# Fitting a helical minibinder to a streptococcal ABC-three component protein

The surface covered by this binder runs from a patch of helices across short strands to a polar loop. Nonpolar side chains fill its middle, and charged ones line its edges. It belongs to the target, ABC-three component system middle component 7 from Streptococcus.

Target sequence: MKLPNKAVSYKKSILPLFPIILEALQNNDYSPRELYIKLYKKIDSITLFTDAVTCLYALKKIDMNENGMLYYVKTN

Starting minibinder, 73 residues: MSEEEELDILMWRLALNKAAEAIERLKEKGLGDEYIERFEYFKELYERGEVDEESVEEFMEFLKELVRKLKEA

Co-folded model of the target and the binder:
Amino acid sequence: MKLPNKAVSYKKSILPLFPIILEALQNNDYSPRELYIKLYKKIDSITLFTDAVTCLYALKKIDMNENGMLYYVKTN
Amino acid sequence: MSEEEELDILMWRLALNKAAEAIERLKEKGLGDEYIERFEYFKELYERGEVDEESVEEFMEFLKELVRKLKEA
């Protein structure tokens, strides 16, 4: 486990949020606002939350429908 | 920037990706040209940071329209 630069530290800062976000979306669909409110006490900053959601979306672990609801993607 | 603004920006970023995909699929069916000007308007708002709750709601309605059109085609 050797990624000693600032990019690695940043990703480690958001990595704990991934299982938290994924677990919540496995139980229910949420808009980004609703998801943030649900997880508010577990999140250190809004910027980390939005970065984590963006990462999970780019990794195709979550998606958003036309009603603005995030949902868990079962494809891996 | 407020938390509400951060959440609006997140919604907008994801919606832009979804709308771009929808327009590409409409173009494959010969239909997407009528939506390009509206898409570029919303994309420009995002790039300038002019994103708020009202503009996010407007864009989500646009995305619903794109999806509806795709289903009709």

The binder's first helix lies across this surface, placing L7, L10, M11 and L14 against a strip that includes target P32, Y36, I46, V53, Y57 and M64. Binder E4 pairs with target R33 at one end, and binder K18 with target D63 at the other. The third helix covers the target loop at E66 and N67.

All structures and effects on binding described here are computed rather than measured. Each round makes substitutions in the baseline, the best design so far.

## The central strip

Round 1 makes E6I and M11Q in the first helix. The variant's affinity is estimated to be close to that of the baseline, which stays. Isoleucine touches target I46 as the glutamate does, while Q11 keeps target P32 but loses M64 and G68. A new salt bridge from binder K71 to target E66 may offset the lost packing.

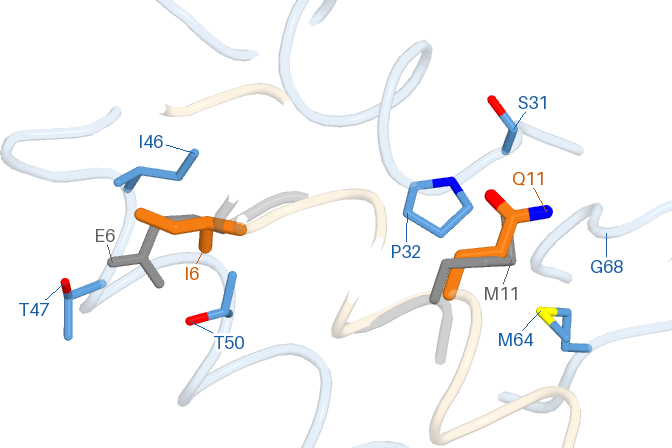
M11Q and E6I near target P32, I46 and M64, with old side chains in gray, new ones in orange and target residues in blue. Each close-up shows one of several predicted models, with close polar atoms joined by dashes; only those that persist from model to model count as bonds in the text.

Round 2 tries E6K and L14E. Here the prediction is that binding is sharply down. In the baseline, E6 rests on target I46, and L14 on target Y57 and M64; the variant cannot be placed reliably. Burying a carboxylate at position 14 is a plausible cause, although the charge reversal at position 6 may contribute.

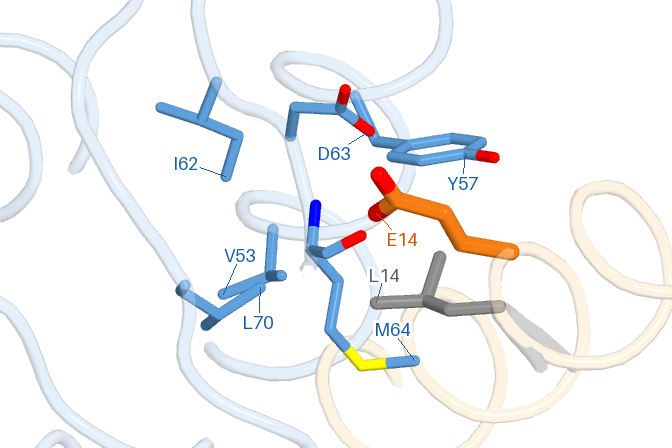
L14E laid onto the baseline pose, near target V53, Y57 and M64.

Round 3 combines L10Q, A15Y and L63K, which according to the model likely diminish binding. Q10 trades leucine's packing on target P32 and V53 for hydrogen bonds to T47 and T50. Y15 reaches target P32 and M64, but K63, on the third helix, loses target E66, and binder E3 lets go of target Y36. The new contacts apparently do not repay these losses.

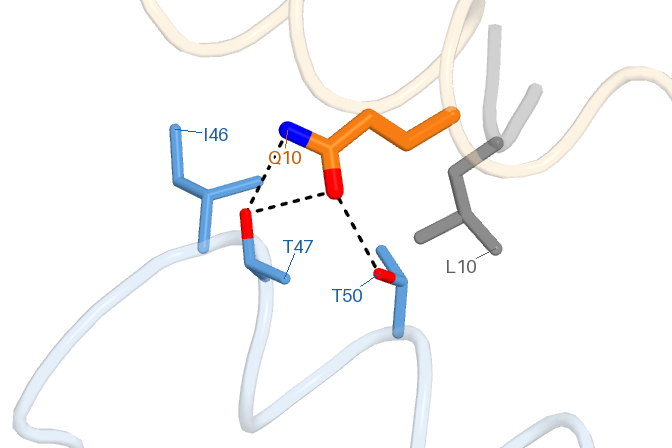
L10Q beside target I46, T47 and T50, with the old binder laid onto the new pose.

Round 4 introduces L10H, L14H and V67Y. Estimated affinity falls far below that of the baseline, and no dependable complex emerges. Both leucines normally sit on the central strip, where polar, rigid imidazole rings may fit poorly. Their effect cannot be separated from that of enlarging binder V67, beside target E66.

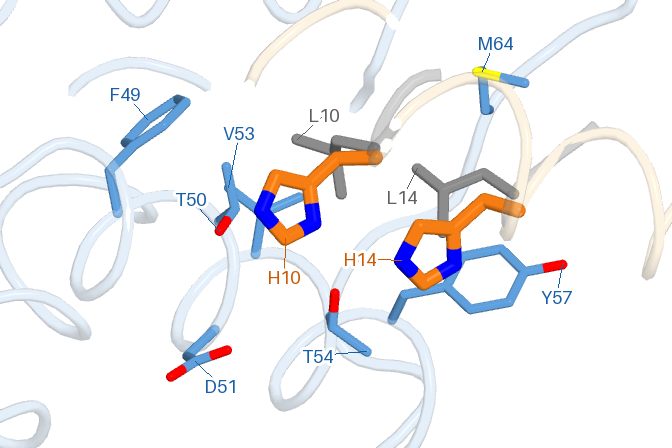
L14H and L10H laid onto the baseline pose, near target T50, V53, Y57 and M64.

## The charged edges and their neighbors

Round 5 makes E4D and K71R, and the computed call is that binding is up. The shorter D4 preserves the salt bridge to target R33. At the end of the third helix, K71 only grazes target E66, whereas R71 forms a salt bridge with it. Arginine's reach and broad charged group may explain the gain, though neither substitution is tested alone. Both enter the baseline.

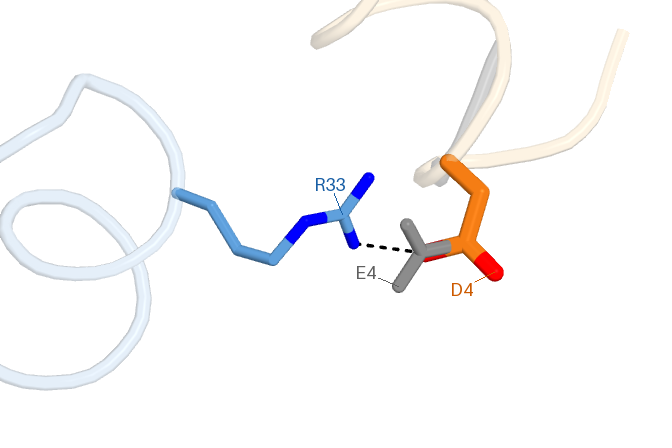
E4D beside target R33.

Round 6 tests M11H, E21R and M60Q. From what the model says, they likely have little effect on binding, so the baseline stands. H11 retains methionine's contacts with target P32, M64 and G68, and R21 hydrogen-bonds to target Y57. Q60 exchanges packing on target M64 and E66 for a hydrogen bond to the G68 backbone. Gains and losses seem to balance.

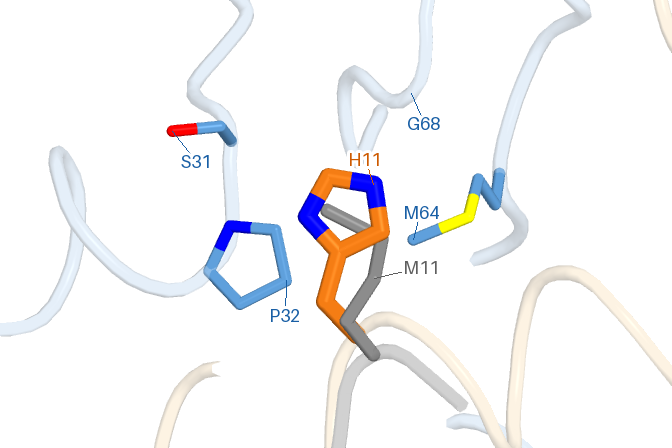
M11H among target P32, M64 and G68.

## Along the first helix

Round 7 brings D4Y, M11Y and L14T. This variant's affinity is estimated to be much lower than the baseline's, and its position on the target is uncertain. Each substitution could hurt: Y4 has no charge to offer target R33, Y11 may crowd target P32 and G68, and T14 presents less nonpolar surface to target Y57 and M64.

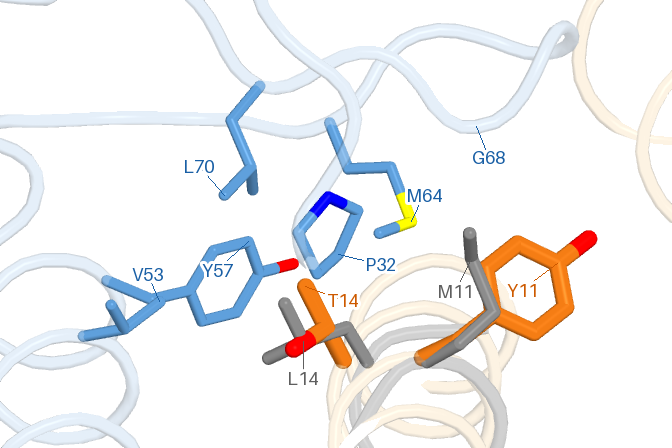
M11Y and L14T near target P32, Y57, M64 and G68.

Round 8 joins D4Y to L7D and N17Y. The prediction is a steep drop in binding, again without a credible bound arrangement. Binder L7 ordinarily nestles among target R33, Y36, I46 and F49, where a short, charged aspartate would probably shed water for little return. The tyrosines, facing target R33 and Y57, may add to the cost.

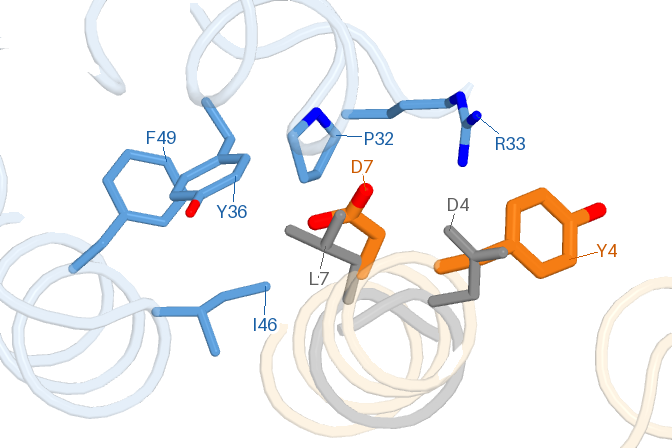
L7D and D4Y near target R33, Y36, I46 and F49.

Round 9 makes N17A, L45I and L63V, which the model suggests enhance binding. A17 still rests on target Y57, position 45 on the second helix has no lasting target contact, and V63 gives up target E66. Elsewhere, binder L10 gains target P32, and binder K18 and E21 hydrogen-bond to the target's M64 backbone and Y57, respectively, while contacts with target F49 and T54 lapse. The benefit may come from a subtle reseating of the helices. All three substitutions are carried forward.

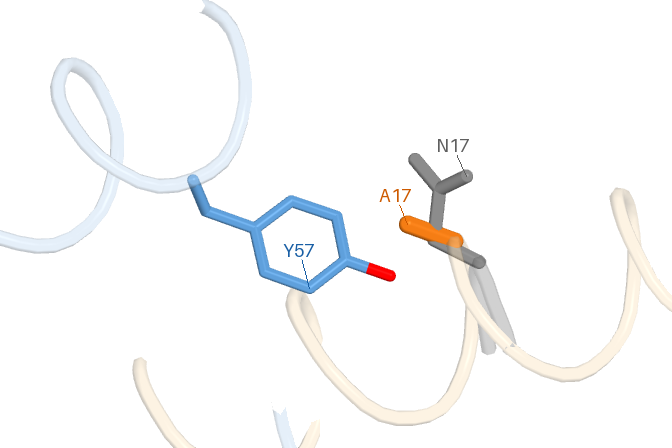
N17A beside target Y57.

## The target loop and the rim around target Y57

Round 10 tries E21S, M60Y and K64T. Affinity is estimated to lie far below that of the new baseline. S21 loses glutamate's hydrogen bond to target Y57 and its salt bridge with target K60, and T64 no longer reaches target N67. Y60 hydrogen-bonds to the target backbone from N65 to G68 but leaves target M64. Added hydrogen bonds thus need not mean a better interface.

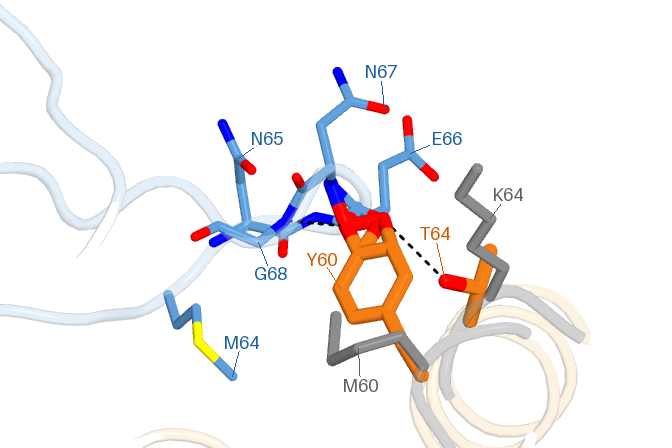
M60Y and K64T beside target M64, N65, E66, N67 and G68.

Round 11 pairs E21R with M60Q, and here the computed verdict is that binding is far weaker. R21 lies against target Y57 and K60 and bonds to the Y57 backbone, but it puts a positive charge where glutamate paired with that lysine. Q60 holds no stable contact. Round 6 includes the same pair, but with H11 and an earlier baseline, so context appears to matter.

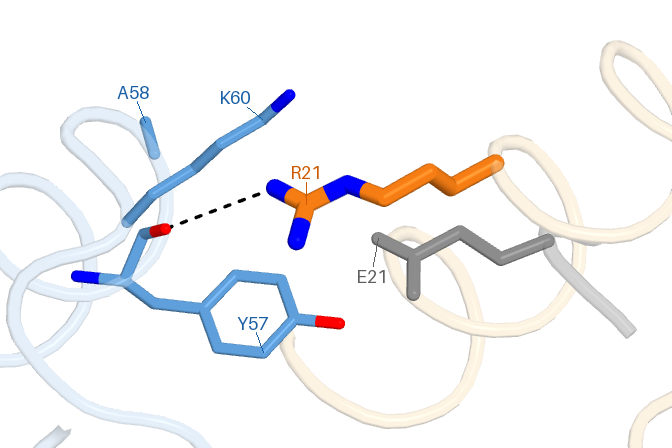
E21R near target Y57, A58 and K60.

Round 12 combines I9V, I36L and M60Q. By the model's account, they likely diminish binding greatly. Binder positions 9 and 36 make no sustained target contact before or after, while Q60 again fails to replace methionine's packing on target M64 and E66. That loss is the visible suspect, although the other substitutions could disturb the binder's own fold.

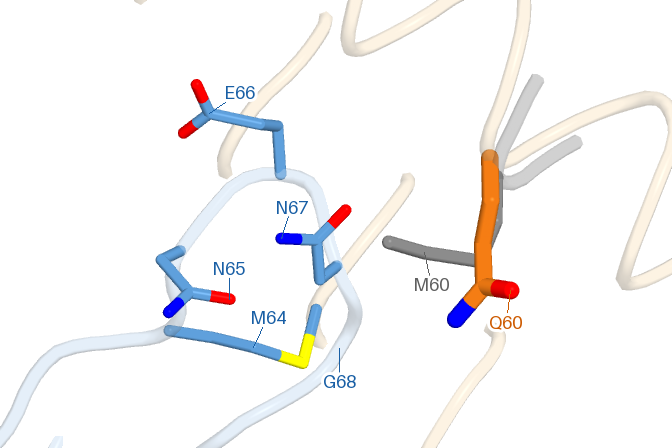
M60Q near target M64, E66, N67 and G68.

## The first helix and the adjoining third helix

Round 13 introduces M11Q, K18P and E21I. Estimated affinity is far lower than the baseline's. Q11 bonds to the backbone of target R33 but loses M64 and G68. P18 forfeits the salt bridge to target D63, and I21 the polar links to target Y57 and K60. The binder shifts, and its E3 leaves the target. Proline, which lacks a backbone amide hydrogen, may also distort the helix.

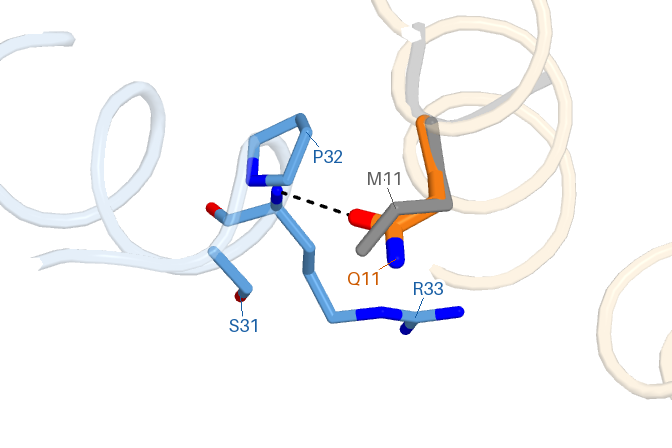
M11Q near target S31, P32 and R33, with the old binder laid onto the new pose.

Round 14 makes E6S, L14E and M60N. The predicted result is a large loss of binding, with no trustworthy placement of the binder. As in round 2, glutamate replaces the leucine against target Y57 and M64, strengthening the suspicion that charge is unwelcome there. The shorter S6 and N60 may also surrender packing.

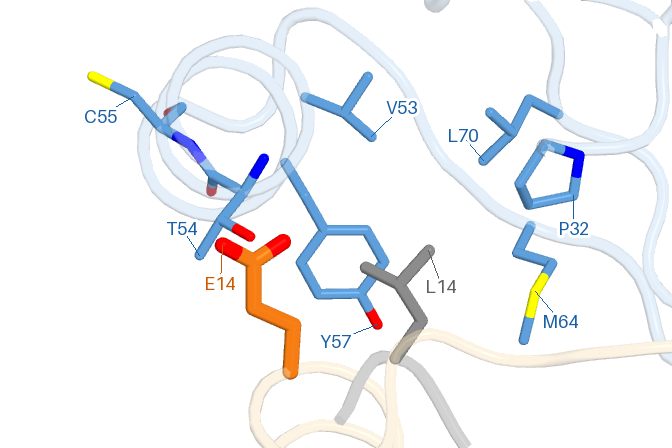
L14E laid onto the baseline pose, among target V53, Y57, M64 and L70.

Round 15 tests L7P, K18G and E21M, which the model indicates likely weaken binding severely. No reliable complex is available to inspect. Proline and glycine both tend to destabilize helices, and the substitutions remove the leucine against target Y36 and I46 along with the charges that pair with target D63 and K60.

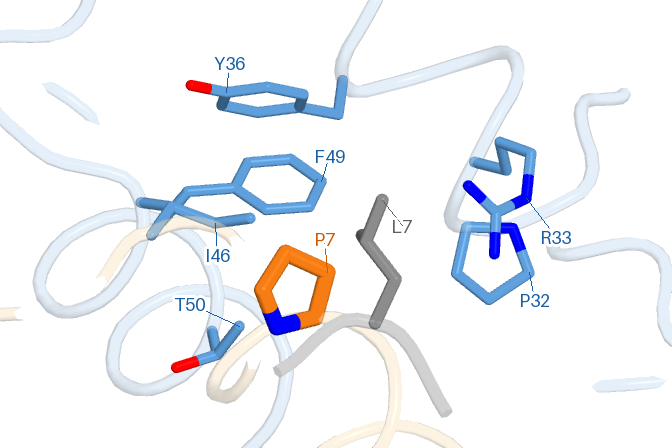
L7P laid onto the baseline pose, near target R33, Y36, I46 and F49.

Round 16 brings D8N, M11H and M60Q. The variant's affinity is estimated to be higher than the baseline's, and all three are kept. N8 replaces a salt bridge to target R33 with a hydrogen bond, and H11 preserves the packing on target P32, M64 and G68. Q60 now bonds to the backbone of target E66 and lies against N67 and G68. Binder L7 regains target F49, while binder E21 loses its salt bridge. Histidine may help seat Q60, since both touch target G68, but no variant isolates this effect.

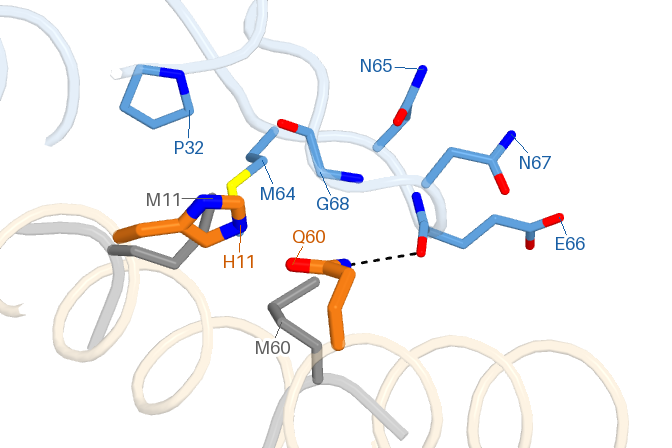
M60Q and M11H near target P32, M64, E66, N67 and G68.

## The whole interface

The best design is that of round 16, which carries E4D, D8N, M11H, N17A, L45I, M60Q, L63V and K71R. It is predicted to bind far better than the starting design, and its interface is modelled with confidence.

Final sequence: MSEDEELNILHWRLALAKAAEAIERLKEKGLGDEYIERFEYFKEIYERGEVDEESVEEFQEFVKELVRKLREA

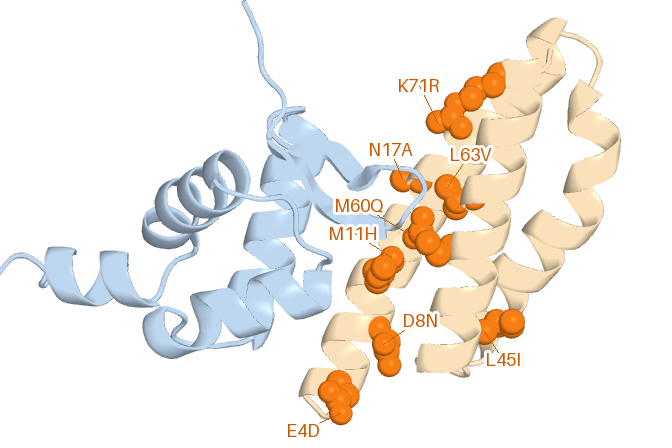
The final complex, with the target in pale blue, the binder in pale orange and side chains that differ from the start as orange spheres.

The predictions favor a helix that lays leucines at binder positions 7, 10 and 14 on the target's central strip. Position 11 suits methionine or histidine, either of which spans target P32, M64 and G68, and a small alanine suffices at position 17. Complementary charges frame this core: binder D4 meets target R33, binder K18 meets target D63, and binder R71 meets target E66.

Beside the target loop, the predictions favor methionine at binder position 60, or glutamine when accompanied by H11. They disfavor variants with polar or charged replacements for the central leucines, proline in the first helix, or Q60 alongside M11. Because every substitution arrives in company, these preferences are inferences from combinations, and the repeated losses when L14 is replaced are among the strongest of them.